# Tuning a helical minibinder against flagellar FliJ

The target is the flagellar protein FliJ from Bdellovibrionota: MKKFRFRLQRVLDYRKLVKDERKRELLLANHKLRQVQKSLEDLQSAEQANLLQQEQVISAAQVYLKERFAERLQAMIVAQRLALIEAEKLLDQARDAYIEAAKDAQALETLRERKLEEYKQYLLAEDQKFLDELATQKGNTFEGKNHV

The starting design is a 94-residue minibinder: MDKKEELKEFLEETEARLNALIEIQIERLKRGASEEDVKEAMKEEKELFRAMLRAFANQNPDFSEEEAEKVVDKLFKGLREKFERLLKEYREKR

Predicted structure:
Amino acid sequence: MKKFRFRLQRVLDYRKLVKDERKRELLLANHKLRQVQKSLEDLQSAEQANLLQQEQVISAAQVYLKERFAERLQAMIVAQRLALIEAEKLLDQARDAYIEAAKDAQALETLRERKLEEYKQYLLAEDQKFLDELATQKGNTFEGKNHV
Amino acid sequence: MDKKEELKEFLEETEARLNALIEIQIERLKRGASEEDVKEAMKEEKELFRAMLRAFANQNPDFSEEEAEKVVDKLFKGLREKFERLLKEYREKR
């Protein structure tokens, strides 16, 4: 039998929904950052491997193709370095947004916990009042229970 | 440049590079390289191309990593088929 009702429960529920949304955005931002980090690492390894191949004796046409490939590889590395910077900025923004949403939800949760404790104390006081009234009406003493 | 045109240009450049790679590997066999050396070189080229195509997918949301892996597998299947054909032609001209 629960008579407790928190007057701001709908606001708390909304703040929890916002918090959950910010957490999902944070997880996506972190995943994107890891994808870009892995991609850049792979490209840098590929650049080193391609440079080592430049020592082979090859035709003039093959030299042209090798140089063209190296130019594209370097352009991709530059693009991924820029993408890394952007992914780091978005992660920081998502983290900050989550922290603020979590604080907002926690403030109302803390208030709800205080109101619930006040309600529990009210119920305990009402139970004690009933027991005292019962002891007075019957002439029996329930005061021996106070040692507990 | 349209991202579809950029991908097409990249794949054309990669195909030209793979054709040149096969010619280089045949010359290495003529000079006494083992088939193991050739397989390692092809594996290295596959990993290099995979890294580039994955980076392209990362930079272009309309092109997934799953599509990238299919492209890698298709091109390197074609690479192996071309290598076998050129090797057969070399052996017949000996």

The site lies along two FliJ helices and the loop between them. Its middle is hydrophobic, built from target L43, A46, L65, F69, L73 and M76. Around this patch, FliJ presents positively charged R68 and R72, negatively charged D42, and polar N50, Q62 and Q80. The binder meets the site with helix 1 (including F10, E13 and R17) and helix 2 (including L48, M52, R54, A55, N58 and Q59).

All structures and outcomes here come from computed models of the interface, and none has been checked by experiment. Each step is compared with the parent, meaning the best design so far.

## Step 1: R17S

R17S, in binder helix 1, is predicted to be strongly deleterious. In the parent, R17 hydrogen bonds to FliJ N50 and rests against the ring of FliJ F69. With serine, the binder has no reliable placement on the target. Serine is probably too short to reach either partner.

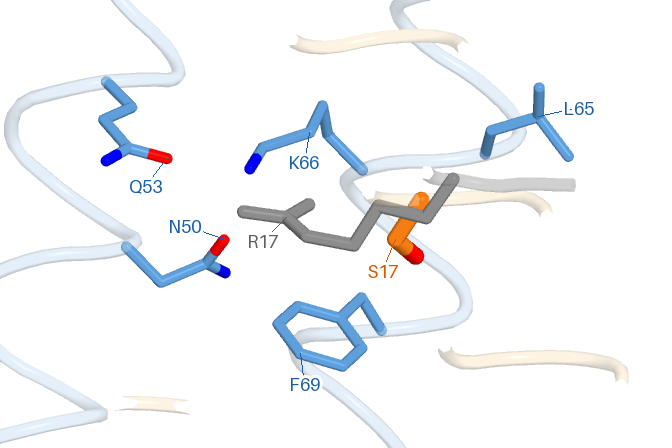
R17S, with the old side chain in gray, the new one in orange, and FliJ residues including N50 and F69 in blue. Dashes in these pictures mark polar contacts in a single prediction; the discussion ignores those that don't recur across predictions.

## Step 2: F10V+N58K

The pair F10V+N58K is predicted to be strongly deleterious. Binder F10, in helix 1, lies against target R72 and M76, while N58, in helix 2, makes a backbone hydrogen bond with target K32 and also bonds to Q80. The mutant gives no trustworthy complex. Valine may cover too little surface, or lysine may be unwelcome near the positive K32, but the two effects cannot be separated.

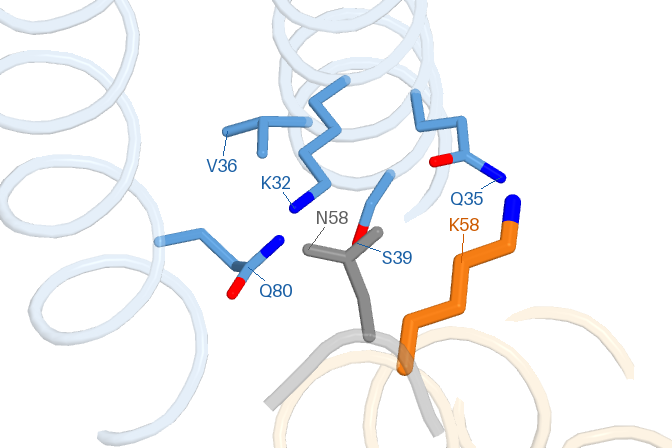
N58K beside FliJ K32, Q35 and Q80.

## Step 3: R54D

Reversing a charge on helix 2 with R54D is predicted to be highly deleterious. The parent's arginine forms a salt bridge with FliJ D42. Aspartate would replace that attraction with repulsion between neighbouring acids, a plausible reason why the modelled binder no longer settles into a definite position.

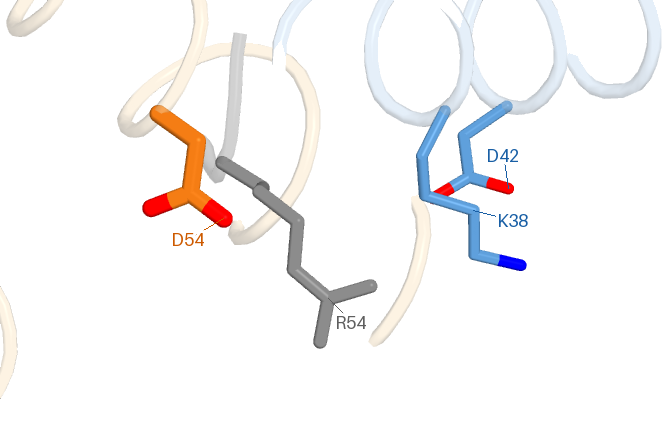
R54D with FliJ K38 and D42.

## Step 4: E13I+R17P+A20V+E44K

Together, E13I+R17P+A20V+E44K are predicted to be strongly deleterious, and no dependable arrangement emerges. Isoleucine cannot keep the salt bridges from binder E13 to target R68 and R72. Proline removes the side chain that reached target N50 and F69, and it tends to disrupt a helix. In the parent, A20 only grazes target Q62 and L65, and E44 has no steady partner. The first two mutations are the likelier culprits, though neither is isolated.

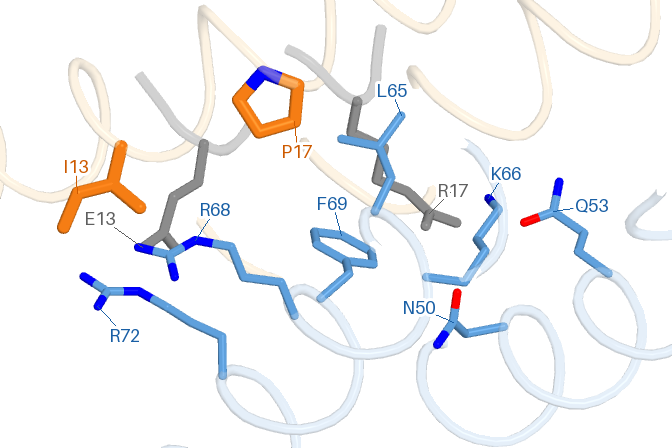
R17P and E13I near FliJ N50, R68, F69 and R72.

## Step 5: R17I

The prediction for R17I is strongly deleterious, with the binder's placement left uncertain. Isoleucine cannot hydrogen bond to FliJ N50, and its short, branched shape may not reach FliJ F69 as arginine does. Hydrophobicity alone seems insufficient at this position.

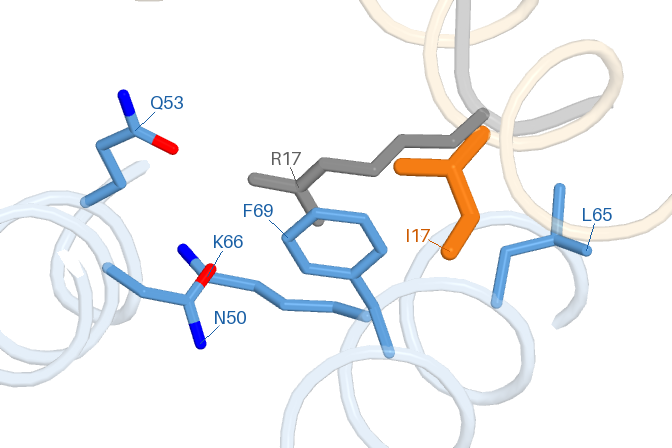
R17I laid onto the parent's pose, near FliJ N50, L65 and F69.

## Step 6: L48I+A55R

On helix 2, L48I+A55R is predicted to be severely deleterious. Binder L48 normally sits against target A46 and F69, and A55 against target L43. The mutant has no convincing docked structure. Isoleucine is a modest change of shape, whereas arginine puts a long, charged side chain where a methyl group met a hydrophobic surface. Crowding at position 55 is a reasonable guess, but this pair cannot establish it.

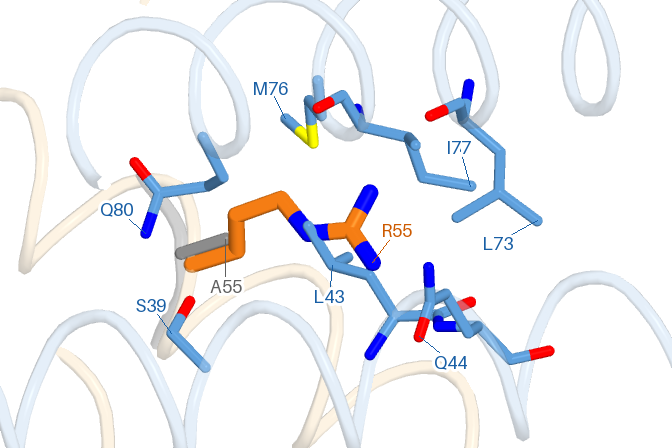
A55R laid onto the parent's pose, among FliJ L43, L73, M76 and Q80.

## Step 7: E13D

E13D is predicted to be about neutral, so the parent stays. The shorter acid on helix 1 keeps the salt bridges to FliJ R68 and R72 while giving up glutamate's packing against R68. Charge appears to matter more here than length.

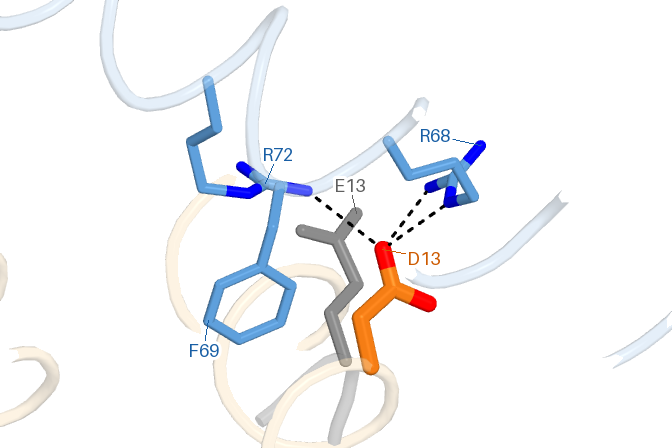
E13D facing FliJ R68, F69 and R72.

## Step 8: E13K+A20E

Combining E13K+A20E is predicted to be strongly deleterious. Lysine puts a positive charge where binder E13 paired with target R68 and R72, and glutamate adds bulk and charge where A20 lightly brushed target Q62 and L65. The resulting complex is too uncertain to read. Repulsion from the arginines is an appealing explanation, although A20E may contribute.

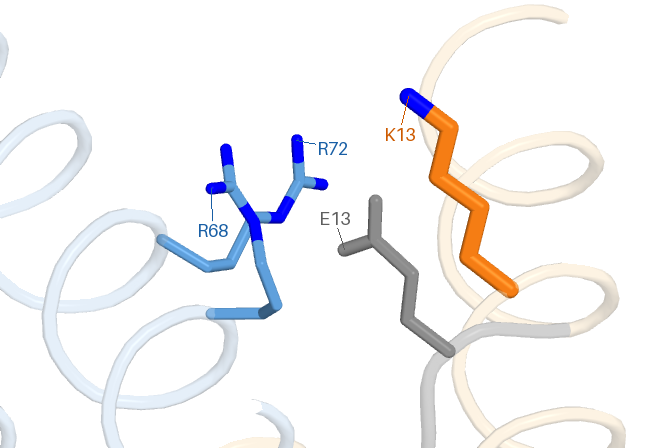
E13K opposite FliJ R68 and R72.

## Step 9: E13Q

E13Q is predicted to be deleterious. Glutamine is nearly the same size as glutamate but cannot form salt bridges with FliJ R68 and R72, and the binder loses its well-defined placement. Since aspartate is tolerated, this points to a need for negative charge at binder position 13.

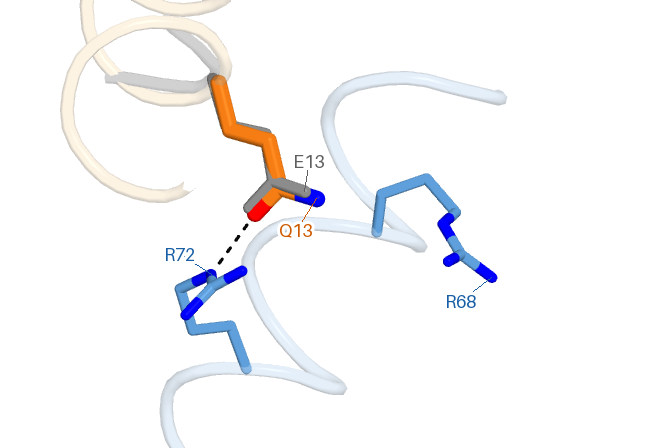
E13Q with FliJ R68 and R72.

## Step 10: R17Y

Introducing tyrosine through R17Y is predicted to be deleterious. In principle it could replace both arginine's packing on FliJ F69 and its hydrogen bond to N50, but no reliable complex supports that. Its large, rigid ring may fit the space poorly. The starting design is still the parent.

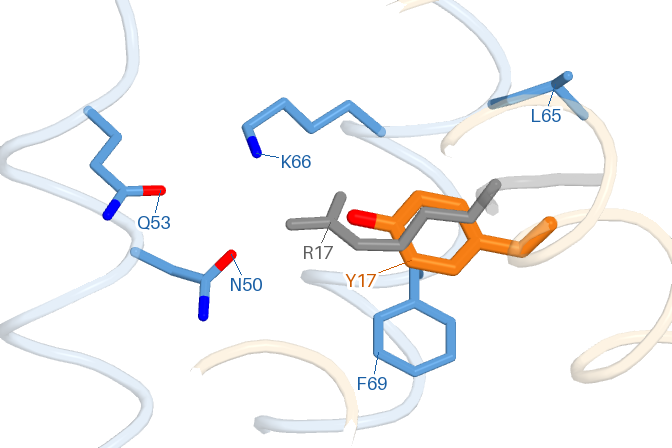
R17Y near FliJ N50, K66 and F69.

## Step 11: N19D

N19D is predicted to be beneficial and is carried forward. Neither asparagine nor aspartate at this helix 1 position makes lasting contact with FliJ, so the contacts do not explain the gain. An effect on the binder's own structure or overall charge is possible.

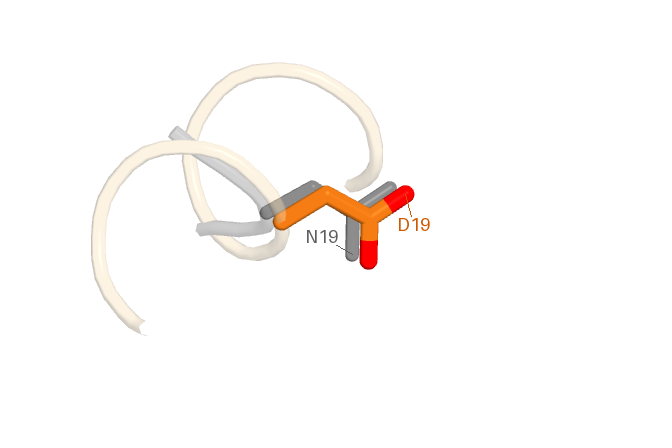
N19D, with no FliJ residue close enough to be drawn.

## Step 12: E45Q+N58V

The helix 2 pair E45Q+N58V is predicted to be beneficial, and both mutations join the parent. Binder E45 hardly reached target Q53, whereas Q45 hydrogen bonds to both N50 and Q53. At binder position 58, asparagine's hydrogen bond to target Q80 gives way to valine's packing against Q35 and a backbone hydrogen bond with K32.

Meanwhile, binder R17 loses its bond to target N50 and gains packing against K66. Q45, whose amide can both donate and accept hydrogen bonds, seems to take over at N50. Either mutation, or both, could account for the improvement.

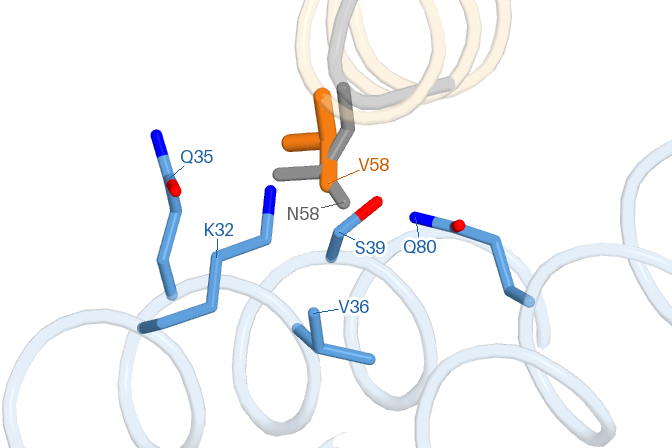
N58V among FliJ K32, Q35, V36 and Q80.

## Step 13: E6L

Near the start of helix 1, E6L is predicted to be deleterious and is dropped. Binder E6 makes only glancing contact with FliJ R72, and leucine finds no steady partner. The contacts say little here, though the acid may offer longer-range attraction to the target's arginines.

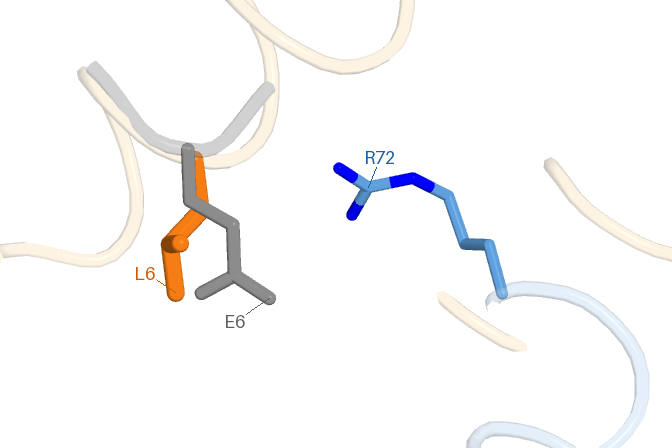
E6L near FliJ R72.

## Step 14: A41V

A41V is predicted to be essentially neutral and is not kept at this step. Valine on helix 2 rests against Q53 in the FliJ loop, which alanine only skimmed. An added contact with a polar residue at the rim does not necessarily improve a design.

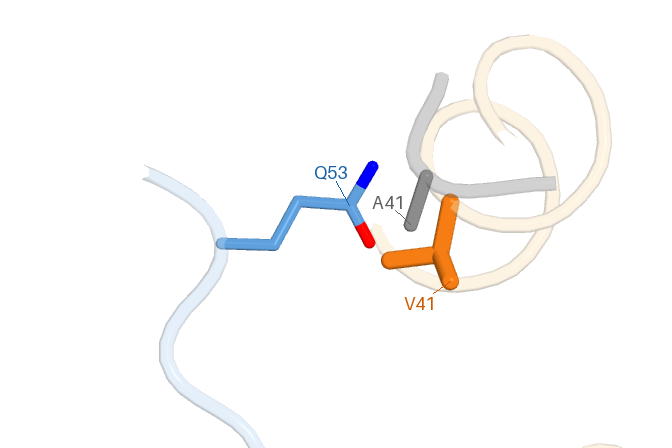
A41V beside FliJ Q53.

## Step 15: L48I

On its own, L48I is predicted to be beneficial, giving a new parent. Leucine contacted target A46, N50, F69 and L73. Isoleucine trades L73 for A49 and keeps the rest, while binder M52 loses contact with target L43. The branched side chain may fit this part of the patch more snugly. This also casts more suspicion on A55R in step 6, although the parent has changed since then.

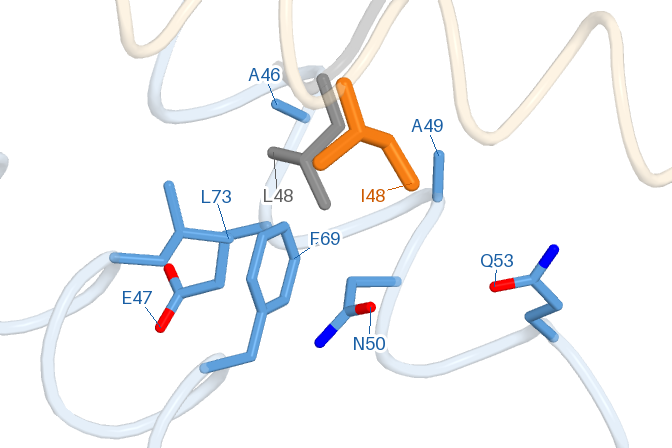
L48I against FliJ A46, A49, N50, F69 and L73.

## Step 16: R17H

The prediction for R17H is roughly neutral, leaving the parent unchanged. By now, binder R17 forms a salt bridge with target E55 and lies along L65, K66 and F69. Histidine retains only the F69 contact, which suggests that this is the one that counts.

Its compact, polar ring may fit where serine, isoleucine and tyrosine do not. However, those were tested before binder Q45 was available to bond with target N50, so the position may also have become more forgiving.

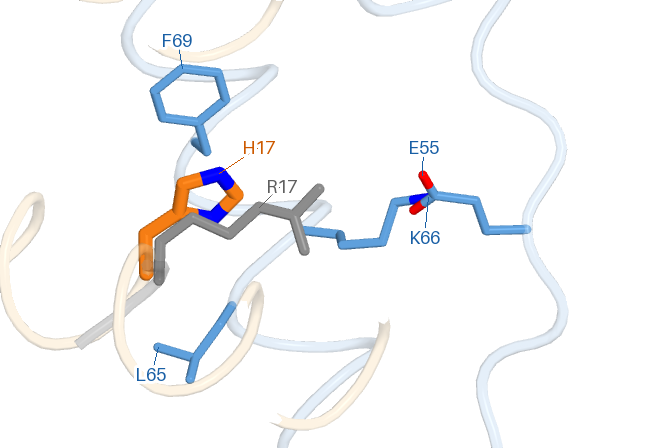
R17H with FliJ E55, L65, K66 and F69.

## Step 17: F10I+R17H+A41V+Q59N

The combination F10I+R17H+A41V+Q59N is predicted to be beneficial, and all four are kept. Binder I10 touches target R72 and M76, where the parent's F10 reached only R72. H17 again keeps just target F69, and V41 only brushes target Q53. N59 preserves the hydrogen bond to target Q80, but loses glutamine's packing there and its bond to the backbone of A79.

Elsewhere, binder E13 gains packing against target R72 as binder M52 loses it, binder T14 meets target F69, and the bond from binder Q45 to target N50 reappears. R17H and A41V were each neutral alone, so the gain may come from F10I, Q59N or the combination.

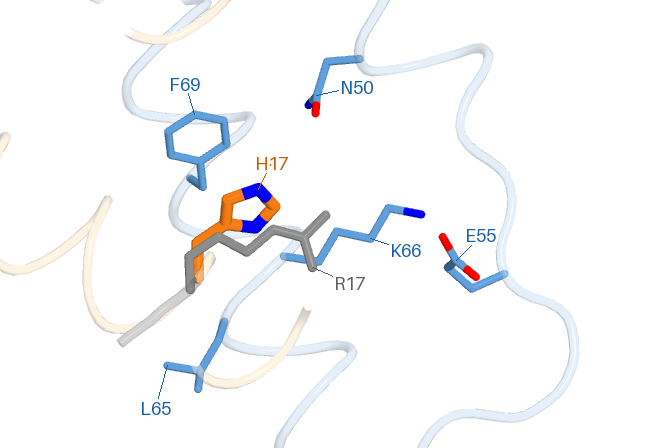
R17H near FliJ N50, E55 and F69.

## The final design and what FliJ favors

The best design comes from step 17 and is predicted to be far better than the start, with a confidently modelled interface. It carries F10I+R17H+N19D+A41V+E45Q+L48I+N58V+Q59N.

Its sequence is: MDKKEELKEILEETEAHLDALIEIQIERLKRGASEEDVKEVMKEQKEIFRAMLRAFAVNNPDFSEEEAEKVVDKLFKGLREKFERLLKEYREKR

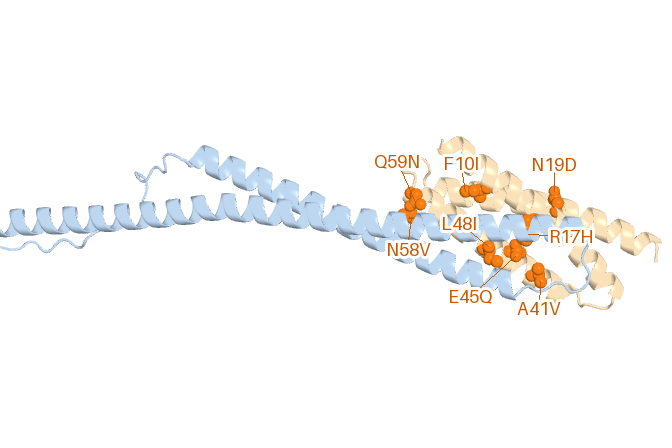
The final complex, with FliJ in pale blue, the binder in pale orange, and side chains that differ from the start as orange spheres.

The predictions favor a hydrophobic core fitted around FliJ F69. Binder T14, H17, I48 and M52 all meet that ring, M52 also covers target L73 and M76, and I10 reaches M76 as well. Isoleucine is preferred to leucine at position 48, and position 17 accepts arginine or, in the later parents, histidine. Binder alanines 16, 20, 51 and 55 lie close against the target and are probably best kept small.

Around the core, the models favor matched polar groups. Binder position 13 needs an acid facing target R68 and R72, and binder E9 also pairs with R72. Amides at binder positions 45 and 59 suit target N50 and Q53, and Q80, respectively. At the two ends, binder I24 meets the FliJ loop and V58 lies against target Q35 and V36. Aspartate at binder position 19 helps for reasons the contacts do not reveal.

The predictions argue against removing the negative charge at binder position 13, putting an acid at 54 opposite target D42, replacing E6 with leucine, or using serine, isoleucine or tyrosine at 17. Proline in helix 1 and arginine at 55 also look risky, though each was tested only alongside other mutations.